An exposed phenylalanine on a β-strand, flanked by helices rich in lysine and arginine, marked the binding site on the target, a flavodoxin-like domain-containing protein from a Bacillota bacterium. The binder was a nanobody, numbered here sequentially along its chain. All structures and changes in binding came from computational assessment of predicted interfaces, and none was measured.

Target sequence: MRVLIMHSSEGKTTDLAQALQRSFEKEGSRTDLVSASASGSTPVSSAPYDLVCLVSSFSGLFKPKVPVEIDSILKRCTRLEGKKGAAFVPAKMGSTKALKVLMGLMEKQGVIVDYFSTLGSEADTQTAAKRLARSAR

Starting nanobody: DVQLVESGGGLVQPGGSLRLSCAASESNFSKYNMAWYRQGPGEQRELVAVIWANGETWYADSVKGRFTISRDNAKNMVYLLMSNLRPEDTAVYYCNRDKYEPWGQGTQVTVSS

A model of the two together, with the target as the first chain:
């Protein structure tokens, strides 16, 4: 399986995205990791990938917001209509509503969200990768 | 560990209604986010509806306004009430929780005249 992992630039979120990448590669997937800030001027295509993952930080508890760079990379990423996706945020207070915000942004681009979770540890990334990779066969 | 058992599927006519059930054998059920997925013939499995531990819900666009997810934490149950069913809703339906890798057997829903 080929997996595109797009992530916000916060350091902890970058670490979680890298752990998710390692977990997918341990399951036999090939992955590309793209920071939303580093690709701000570079086009991104989802066409080569079977799955797109978003790993996003957020701020706020009652009305959490994801970084503008996440909305921006989603709008610049091509061929997302009908693409299978997964949504992730760090495990902390407000994560339920932050996931809903992130999933909504992905749905606006036509992504079919297949998985969602908080990431508190590498073990959470391993569970996600196993479930998604085994579903793909 | 955890067992999730889907039931309530069957054959219904277009426009009909059906209620799916998911029984969980887990002591901390109320802490987990729960979801329904479906897999149509020759298709990939897709997320249909989510109910969060805090009671909030999310629905895929294809089912908004027709399906209602609910939970009963006292009985460790999740439900999917499906109304105004269409032939394209024909699928095996699965429940699952966050942070759980295995899939159950699912329950077949067939919408046919």
């Amino acid at each position: 399986m080929r997996v595109l992992i797009m992530h916000s630039s916060e350091g902890k979120t970058t670490d979680l995205a890298q752990a998710l990448q390692r977990s997918f590669e341990k399951e036999g997937s090939r992955t590309d990791l793209v920071s939303a800030s580093a690709s701000g001027s570079t086009p991104v295509s989802s066409a080569p990938y079977d799955l797109v993952c978003l790993v996003s930080s957020f701020s706020g508890l009652f009305k959490p917001k994801v970084p503008v760079e996440i909305d921006s990379i989603l709008k610049r990423c091509t061929r997302l209509e009908g693409k299978k996706g997964a949504a992730f945020v760090p495990a902390k207070m407000g994560s339920t509503k932050a996931l809903k915000v992130l999933m909504g942004l992905m749905e606006k681009q036509g992504v079919i969200v297949d998985y969602f979770s908080t990431l508190g540890s590498e073990a959470d990334t391993q569970t996600a990768a196993k479930r998604l990779a085994r579903s793909a066969r | 560990d955890v067992q999730l058992v889907e039931s309530g599927g069957g054959l219904v006519q277009p426009g009909g209604s059906l209620r799916l059930s998911c029984a969980a054998s887990e002591s901390n059920f109320s802490k987990y986010n729960m979801a329904w997925y479906r897999q149509g013939p020759g298709e990939q499995r897709e997320l249909v509806a989510v109910i969060w531990a805090n009671g909030e819900t999310w629905y895929a666009d294809s089912v908004k306004g027709r399906f209602t997810i609910s939970r009963d934490n006292a009985k460790n149950m999740v439900y999917l009430l499906m109304s105004n069913l269409r032939p394209e809703d024909t699928a095996v339906y699965y429940c699952n929780r966050d942070k759980y890798e295995p899939w159950g057997q699912g329950t077949q829903v067939t919408v046919s005249s």

In the starting model, the binder's Leu47, Val50 and Trp52 surrounded that phenylalanine, Phe116. CDR2 lay along the target helix bearing Lys100 and Met103, while CDR3 and nearby framework residues met the helix bearing Arg131.

## Trial 1: Y100D

The Y100D mutant looked like a large step backward in predicted binding. Tyr100, in CDR3, had hydrogen-bonded through its backbone to the target's Arg131. Aspartate could in principle pair with that arginine, but the variant could not be placed reliably on the target. An additional acid close to the binder's Asp98 may have disturbed the loop.

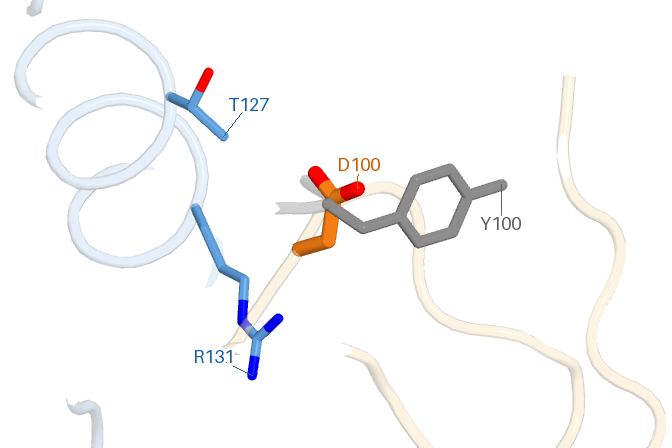
Y100D near target Thr127 and Arg131, with the variant laid onto the earlier pose (old side chain gray, new orange, target residues blue). These views use one predicted model apiece and draw its polar contacts as dashes; the description keeps to bonds found in a majority of the models.

## Trial 2: N33D

With N33D, the binder was predicted to grip the target less well. Asn33, in CDR1, had only grazed the target's Phe116, and the variant had no dependable binding geometry. A charge is costly to shield from water, which may have made aspartate a poor neighbor for the aromatic ring.

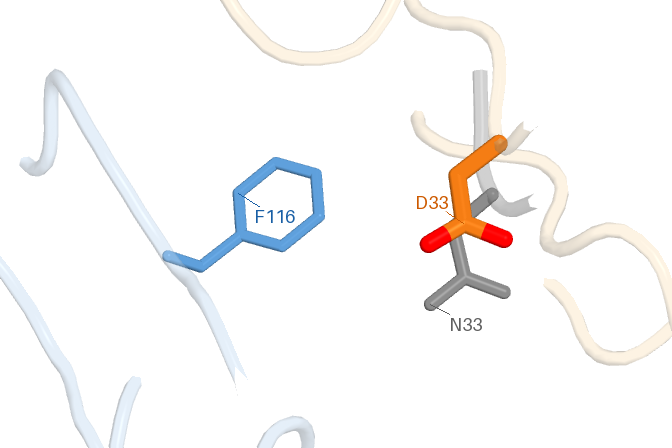
N33D beside target Phe116.

## Trial 3: V50I and Y100D

V50I and Y100D together gave a much looser predicted binder than the running best, still the starting design. Val50, in CDR2, had rested against the target's Phe116, and Tyr100 had made its backbone bond to Arg131. No reliable complex emerged, so adding a larger hydrophobic residue at position 50 did not rescue the aspartate.

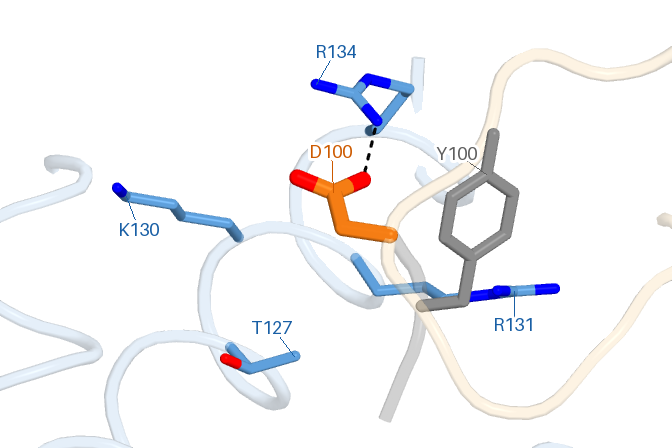
Y100D with target Thr127, Lys130, Arg131 and Arg134.

## Trial 4: V50I

For V50I alone, predicted binding deteriorated relative to the running best. Isoleucine keeps valine's branched, nonpolar character and adds one carbon, a seemingly mild change beside the target's Phe116. The variant's placement was nevertheless uncertain, and the contacts offered no explanation.

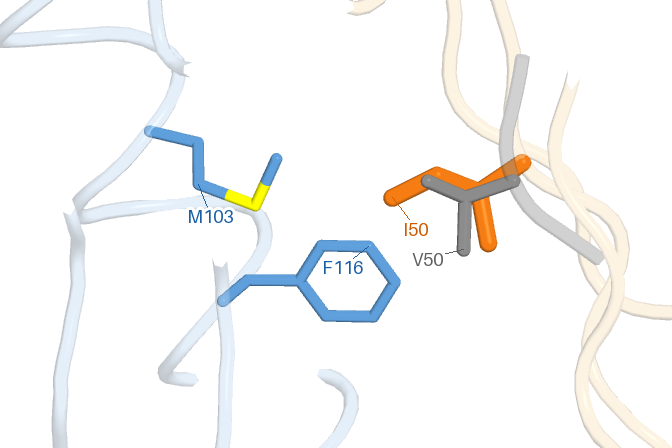
V50I with target Met103 and Phe116.

## Trial 5: D98N and Y100D

Under D98N and Y100D, predicted affinity went up sharply, and both replacements were carried forward. In CDR3, Asp98 had only brushed the target's Phe116 and Ser117. Asn98 settled against Tyr115 and Phe116, hydrogen-bonded to the Phe116 backbone, and reached Arg131 through its own backbone. Asp100 lay against Arg131 and formed a salt bridge with it. Elsewhere, the binder's Gln44 gained a hydrogen bond to the target's Lys84, while its Tyr37 and Lys99 lost theirs to Arg131 and Thr118, respectively.

Unlike aspartate, asparagine can donate a side-chain hydrogen bond, which suits an exposed strand edge. The pair also moved a negative charge along the loop rather than adding one, possibly explaining the contrast with Y100D alone. D98N was never tested separately, so its own share remained unknown.

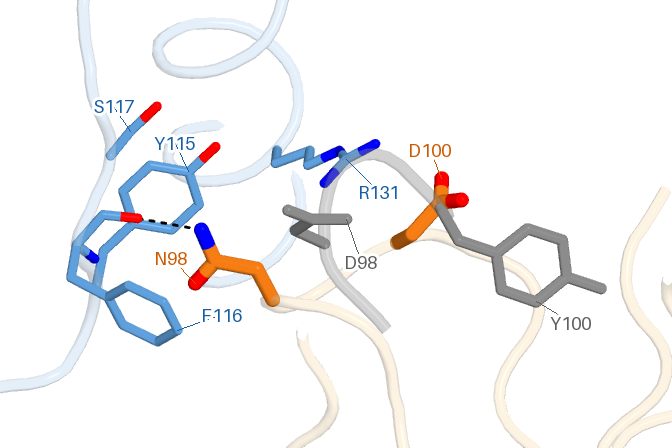
D98N and Y100D with target Tyr115, Phe116, Ser117 and Arg131, the old binder laid onto the new pose.

## Trial 6: Y59N

The Y59N mutant looked like an improvement in predicted binding and became the running best. Both tyrosine and asparagine at this CDR2 position made only glancing contact with the target's Glu107, so the contacts did not account for the gain.

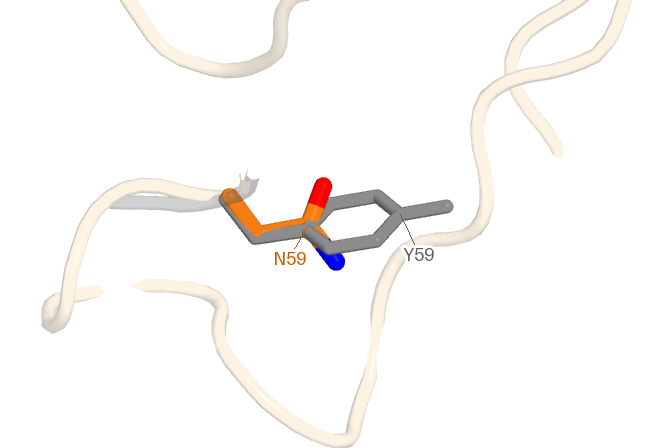
Y59N, with no target residue close enough to be drawn.

## Trial 7: N59D and R97G

With N59D and R97G, the modelled grip on the target was far weaker. Position 59 remained at the fringe of the target's Glu107. In CDR3, Arg97 had made a backbone hydrogen bond to the target's Arg131, despite their like charges, whereas Gly97 made no lasting contact. The binder's Asn98 and Asp100 also lost contacts with Arg131, and its Lys64 lost a salt bridge to Glu107. Glycine may have loosened the loop, although the new acid near Glu107 could also have contributed.

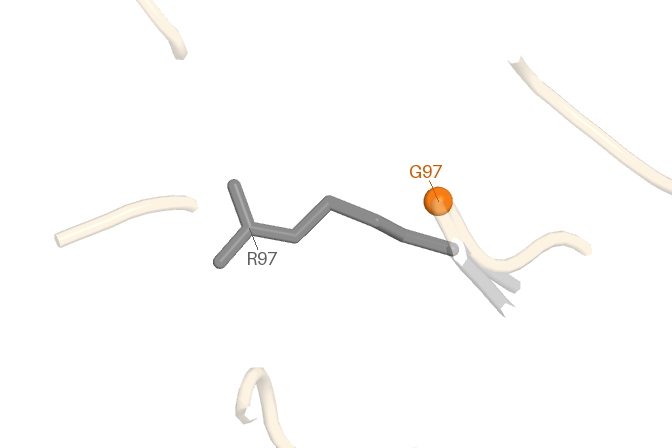
R97G, with no target residue near enough to be shown.

## Trial 8: W52Y and E56Q

The combination of W52Y and E56Q was predicted to bind much more loosely than the running best. In CDR2, Trp52 had spanned the target's Thr96, Leu99, Lys100, Met103 and Phe116, and Glu56 had formed salt bridges with the target's Lys97 and Lys100. The variant lacked a trustworthy pose. A smaller ring and a lost charge were both plausible causes.

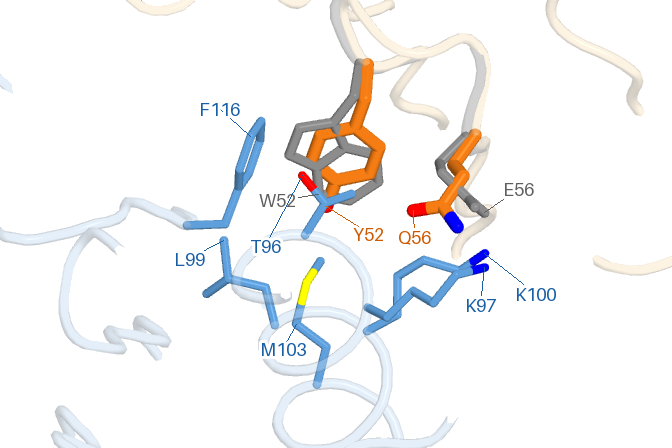
W52Y and E56Q laid onto the earlier pose, with target Thr96, Lys97, Leu99, Lys100, Met103 and Phe116.

## Trial 9: R97K and N98L

For R97K and N98L, predicted binding deteriorated greatly, and the binder could not be positioned with confidence. Arg97 and Asn98 had both made backbone bonds to the target's Arg131. Lysine preserved the charge at position 97, but leucine's side chain could not reproduce the Asn98 hydrogen bond to the target's Phe116 backbone. That loss was a likely contributor, though it was not isolated.

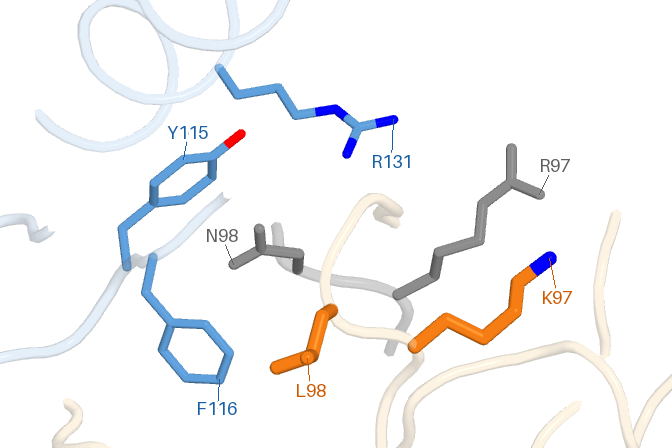
R97K and N98L with target Tyr115, Phe116 and Arg131.

## Trial 10: E101Q

Under E101Q, predicted affinity went down. Glu101, in CDR3, had lightly touched the target's Arg134, and Gln101 kept no consistent contact. The binder's Gln44, Trp52 and Arg97 also lost contacts with Lys84, Met103 and Arg131, respectively. Even a loosely engaged acid may have helped by attracting this basic helix.

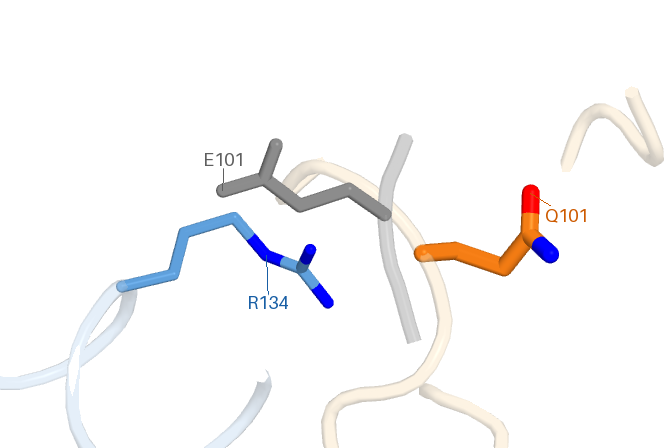
E101Q beside target Arg134.

## Trial 11: V50W and W52L

The mutant carrying V50W and W52L looked like a major setback in predicted binding. Val50 and Trp52 had both rested on the target's Phe116, with the indole also covering the adjacent helix. No convincing pose was found after the large ring changed position. Crowding at 50, lost coverage at 52, or both may have been responsible.

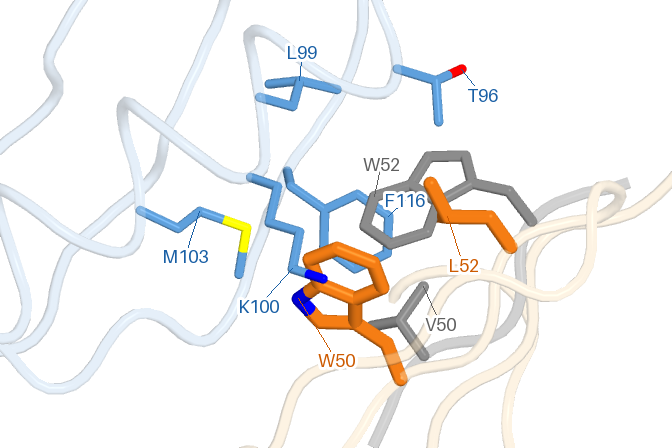
V50W and W52L with target Thr96, Leu99, Lys100, Met103 and Phe116.

## Trial 12: V50I and K99L

With V50I and K99L, the binder was predicted to grip the target better, and both replacements entered the running best. Ile50 retained valine's contact with the target's Phe116. In CDR3, Lys99 had lain against the target's Tyr115 and Leu132, with a salt bridge to Asp114 and a hydrogen bond to Ser135. Leucine gave up the polar bonds but kept the hydrophobic contacts, suggesting that nonpolar surface suited this spot.

The binder's Asn33 and Leu47 gained contacts with Phe116 and Val113, respectively, and its Tyr37 bonded to the Asp114 backbone, while Gln44, Trp52 and Trp58 each gave up a contact. V50I alone had been unfavorable, but in an earlier background, so the gain could not be assigned to either replacement.

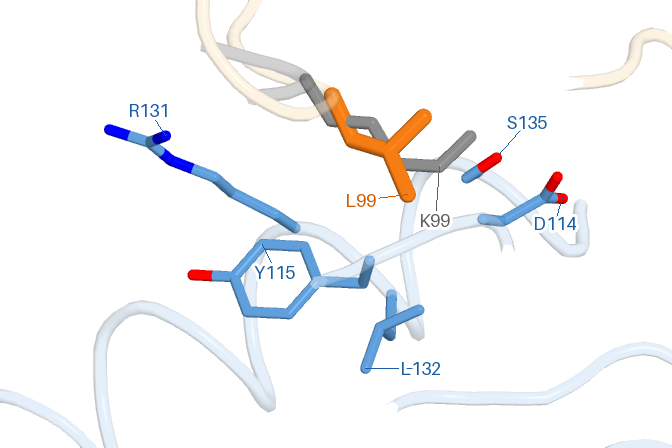
K99L with target Asp114, Tyr115, Arg131, Leu132 and Ser135.

## Trial 13: E56D and N98Q

E56D with N98Q yielded a far looser predicted binder than the running best. Gln98 preserved asparagine's contacts with the target's Tyr115, Phe116 and Arg131. The shorter Asp56 still touched Thr96 but lost the salt bridges to the target's Lys97 and Lys100, and the binder's Leu47 left Phe116. This pointed to insufficient reach at position 56, without excluding a cost from glutamine.

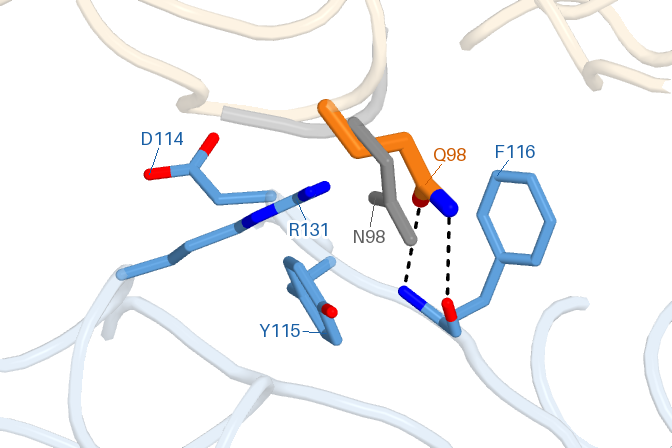
N98Q with target Asp114, Tyr115, Phe116 and Arg131.

## Trial 14: W58F and R97T

For W58F and R97T, predicted binding fell steeply, leaving no reliable model of the complex. Trp58, in CDR2, had leaned on the target's Lys100 and Met103, and Arg97 had supplied a backbone bond to Arg131. Phenylalanine offers less surface, and β-branched threonine could have reshaped CDR3, but the effects were not separable.

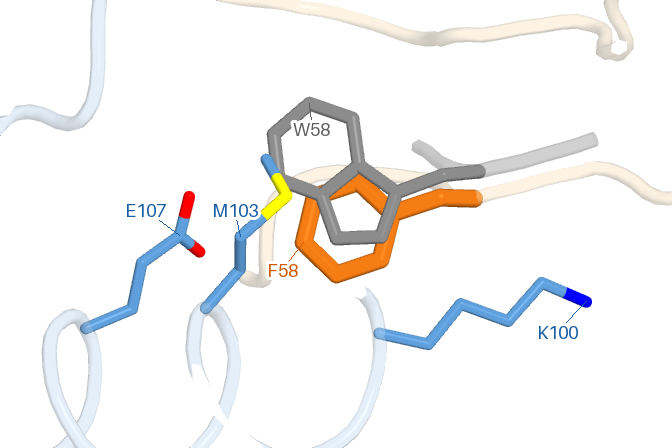
W58F with target Lys100, Met103 and Glu107.

## Trial 15: N98E and L99I

Under N98E and L99I, expected affinity dropped sharply, and the binding geometry became uncertain. Glutamate removed the side-chain donor that had suited the target's Phe116 backbone and again placed an acid close to the binder's Asp100. Isoleucine altered the shape that had fitted against Tyr115 and Leu132. Either change could have unsettled CDR3.

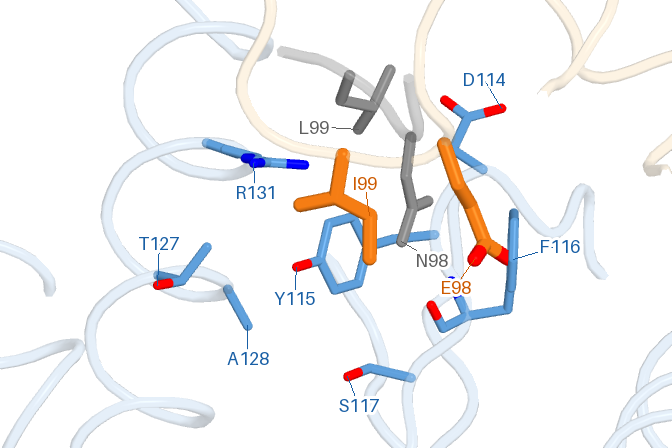
N98E and L99I laid onto the earlier pose, with target Asp114, Tyr115, Phe116, Ser117, Thr127, Ala128 and Arg131.

## Trial 16: N54I

The N54I mutant looked like a step backward in predicted binding. Asn54, in CDR2, had skimmed the target's Thr96, and isoleucine made fuller contact. However, the binder's Asn33 parted from Phe116 and its Trp58 from the target's Lys100. Closer packing at the periphery may have come at the expense of the central fit.

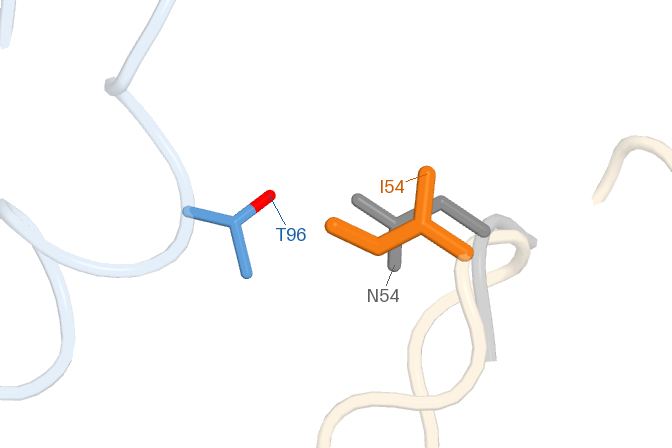
N54I beside target Thr96.

## Trial 17: L99E

With L99E, the binder was predicted to hold the target far less well. Glu99 kept leucine's contact with the target's Tyr115 and hydrogen-bonded to Ser135, but lost Leu132 and sat close to the like-charged Asp114. The binder's Tyr37 and Gln44 also lost their contacts with Asp114 and Lys84, respectively. Repulsion and reduced hydrophobic contact probably explained why glutamate failed where lysine and leucine had been accommodated.

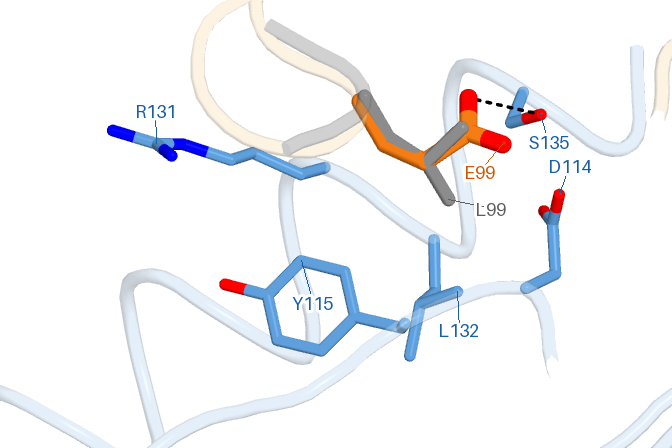
L99E with target Asp114, Tyr115, Arg131, Leu132 and Ser135.

## The final design and the target's preferences

The best design overall came from trial 12 and carried V50I, Y59N, D98N, K99L and Y100D. It had a confidently modelled interface and was predicted to bind far better than the starting nanobody.

Final nanobody: DVQLVESGGGLVQPGGSLRLSCAASESNFSKYNMAWYRQGPGEQRELVAIIWANGETWNADSVKGRFTISRDNAKNMVYLLMSNLRPEDTAVYYCNRNLDEPWGQGTQVTVSS

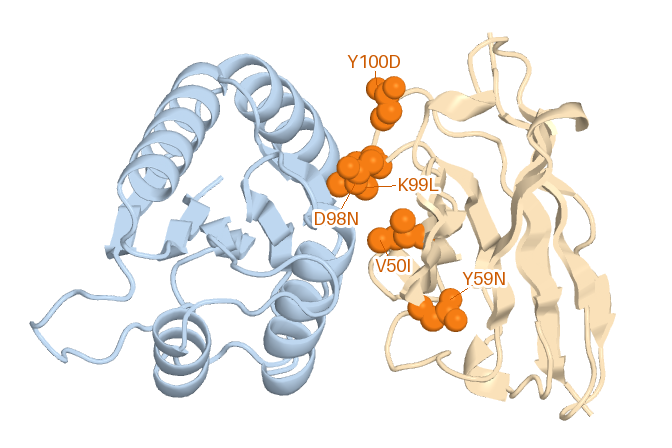
The final complex, with the target pale blue, the binder pale orange and side chains that differ from the start as orange spheres.

The predictions favored a hydrophobic center, with the binder's Leu47, Ile50 and Trp52 around the target's Phe116 and its Trp58 against Met103. In CDR3, they favored asparagine at 98 to bond with the strand backbone, leucine at 99 against Tyr115 and Leu132, and aspartate at 100 to pair with Arg131, the last only once position 98 was neutral. At the edges, they favored glutamate at 56, long enough to reach the target's Lys97 and Lys100, and at 101, near Arg134. Asparagine was preferred to tyrosine at 59 for reasons that remained unclear.

The predictions disfavored acids at binder position 33, beside Phe116, and at 99, beside Asp114, as well as isoleucine at 54. Every variant that replaced Trp52, Trp58 or Arg97 also fared poorly, though always alongside a second replacement. Negative charge was thus favored where it met the target's lysines and arginines, with the contacts around the central strand kept largely uncharged.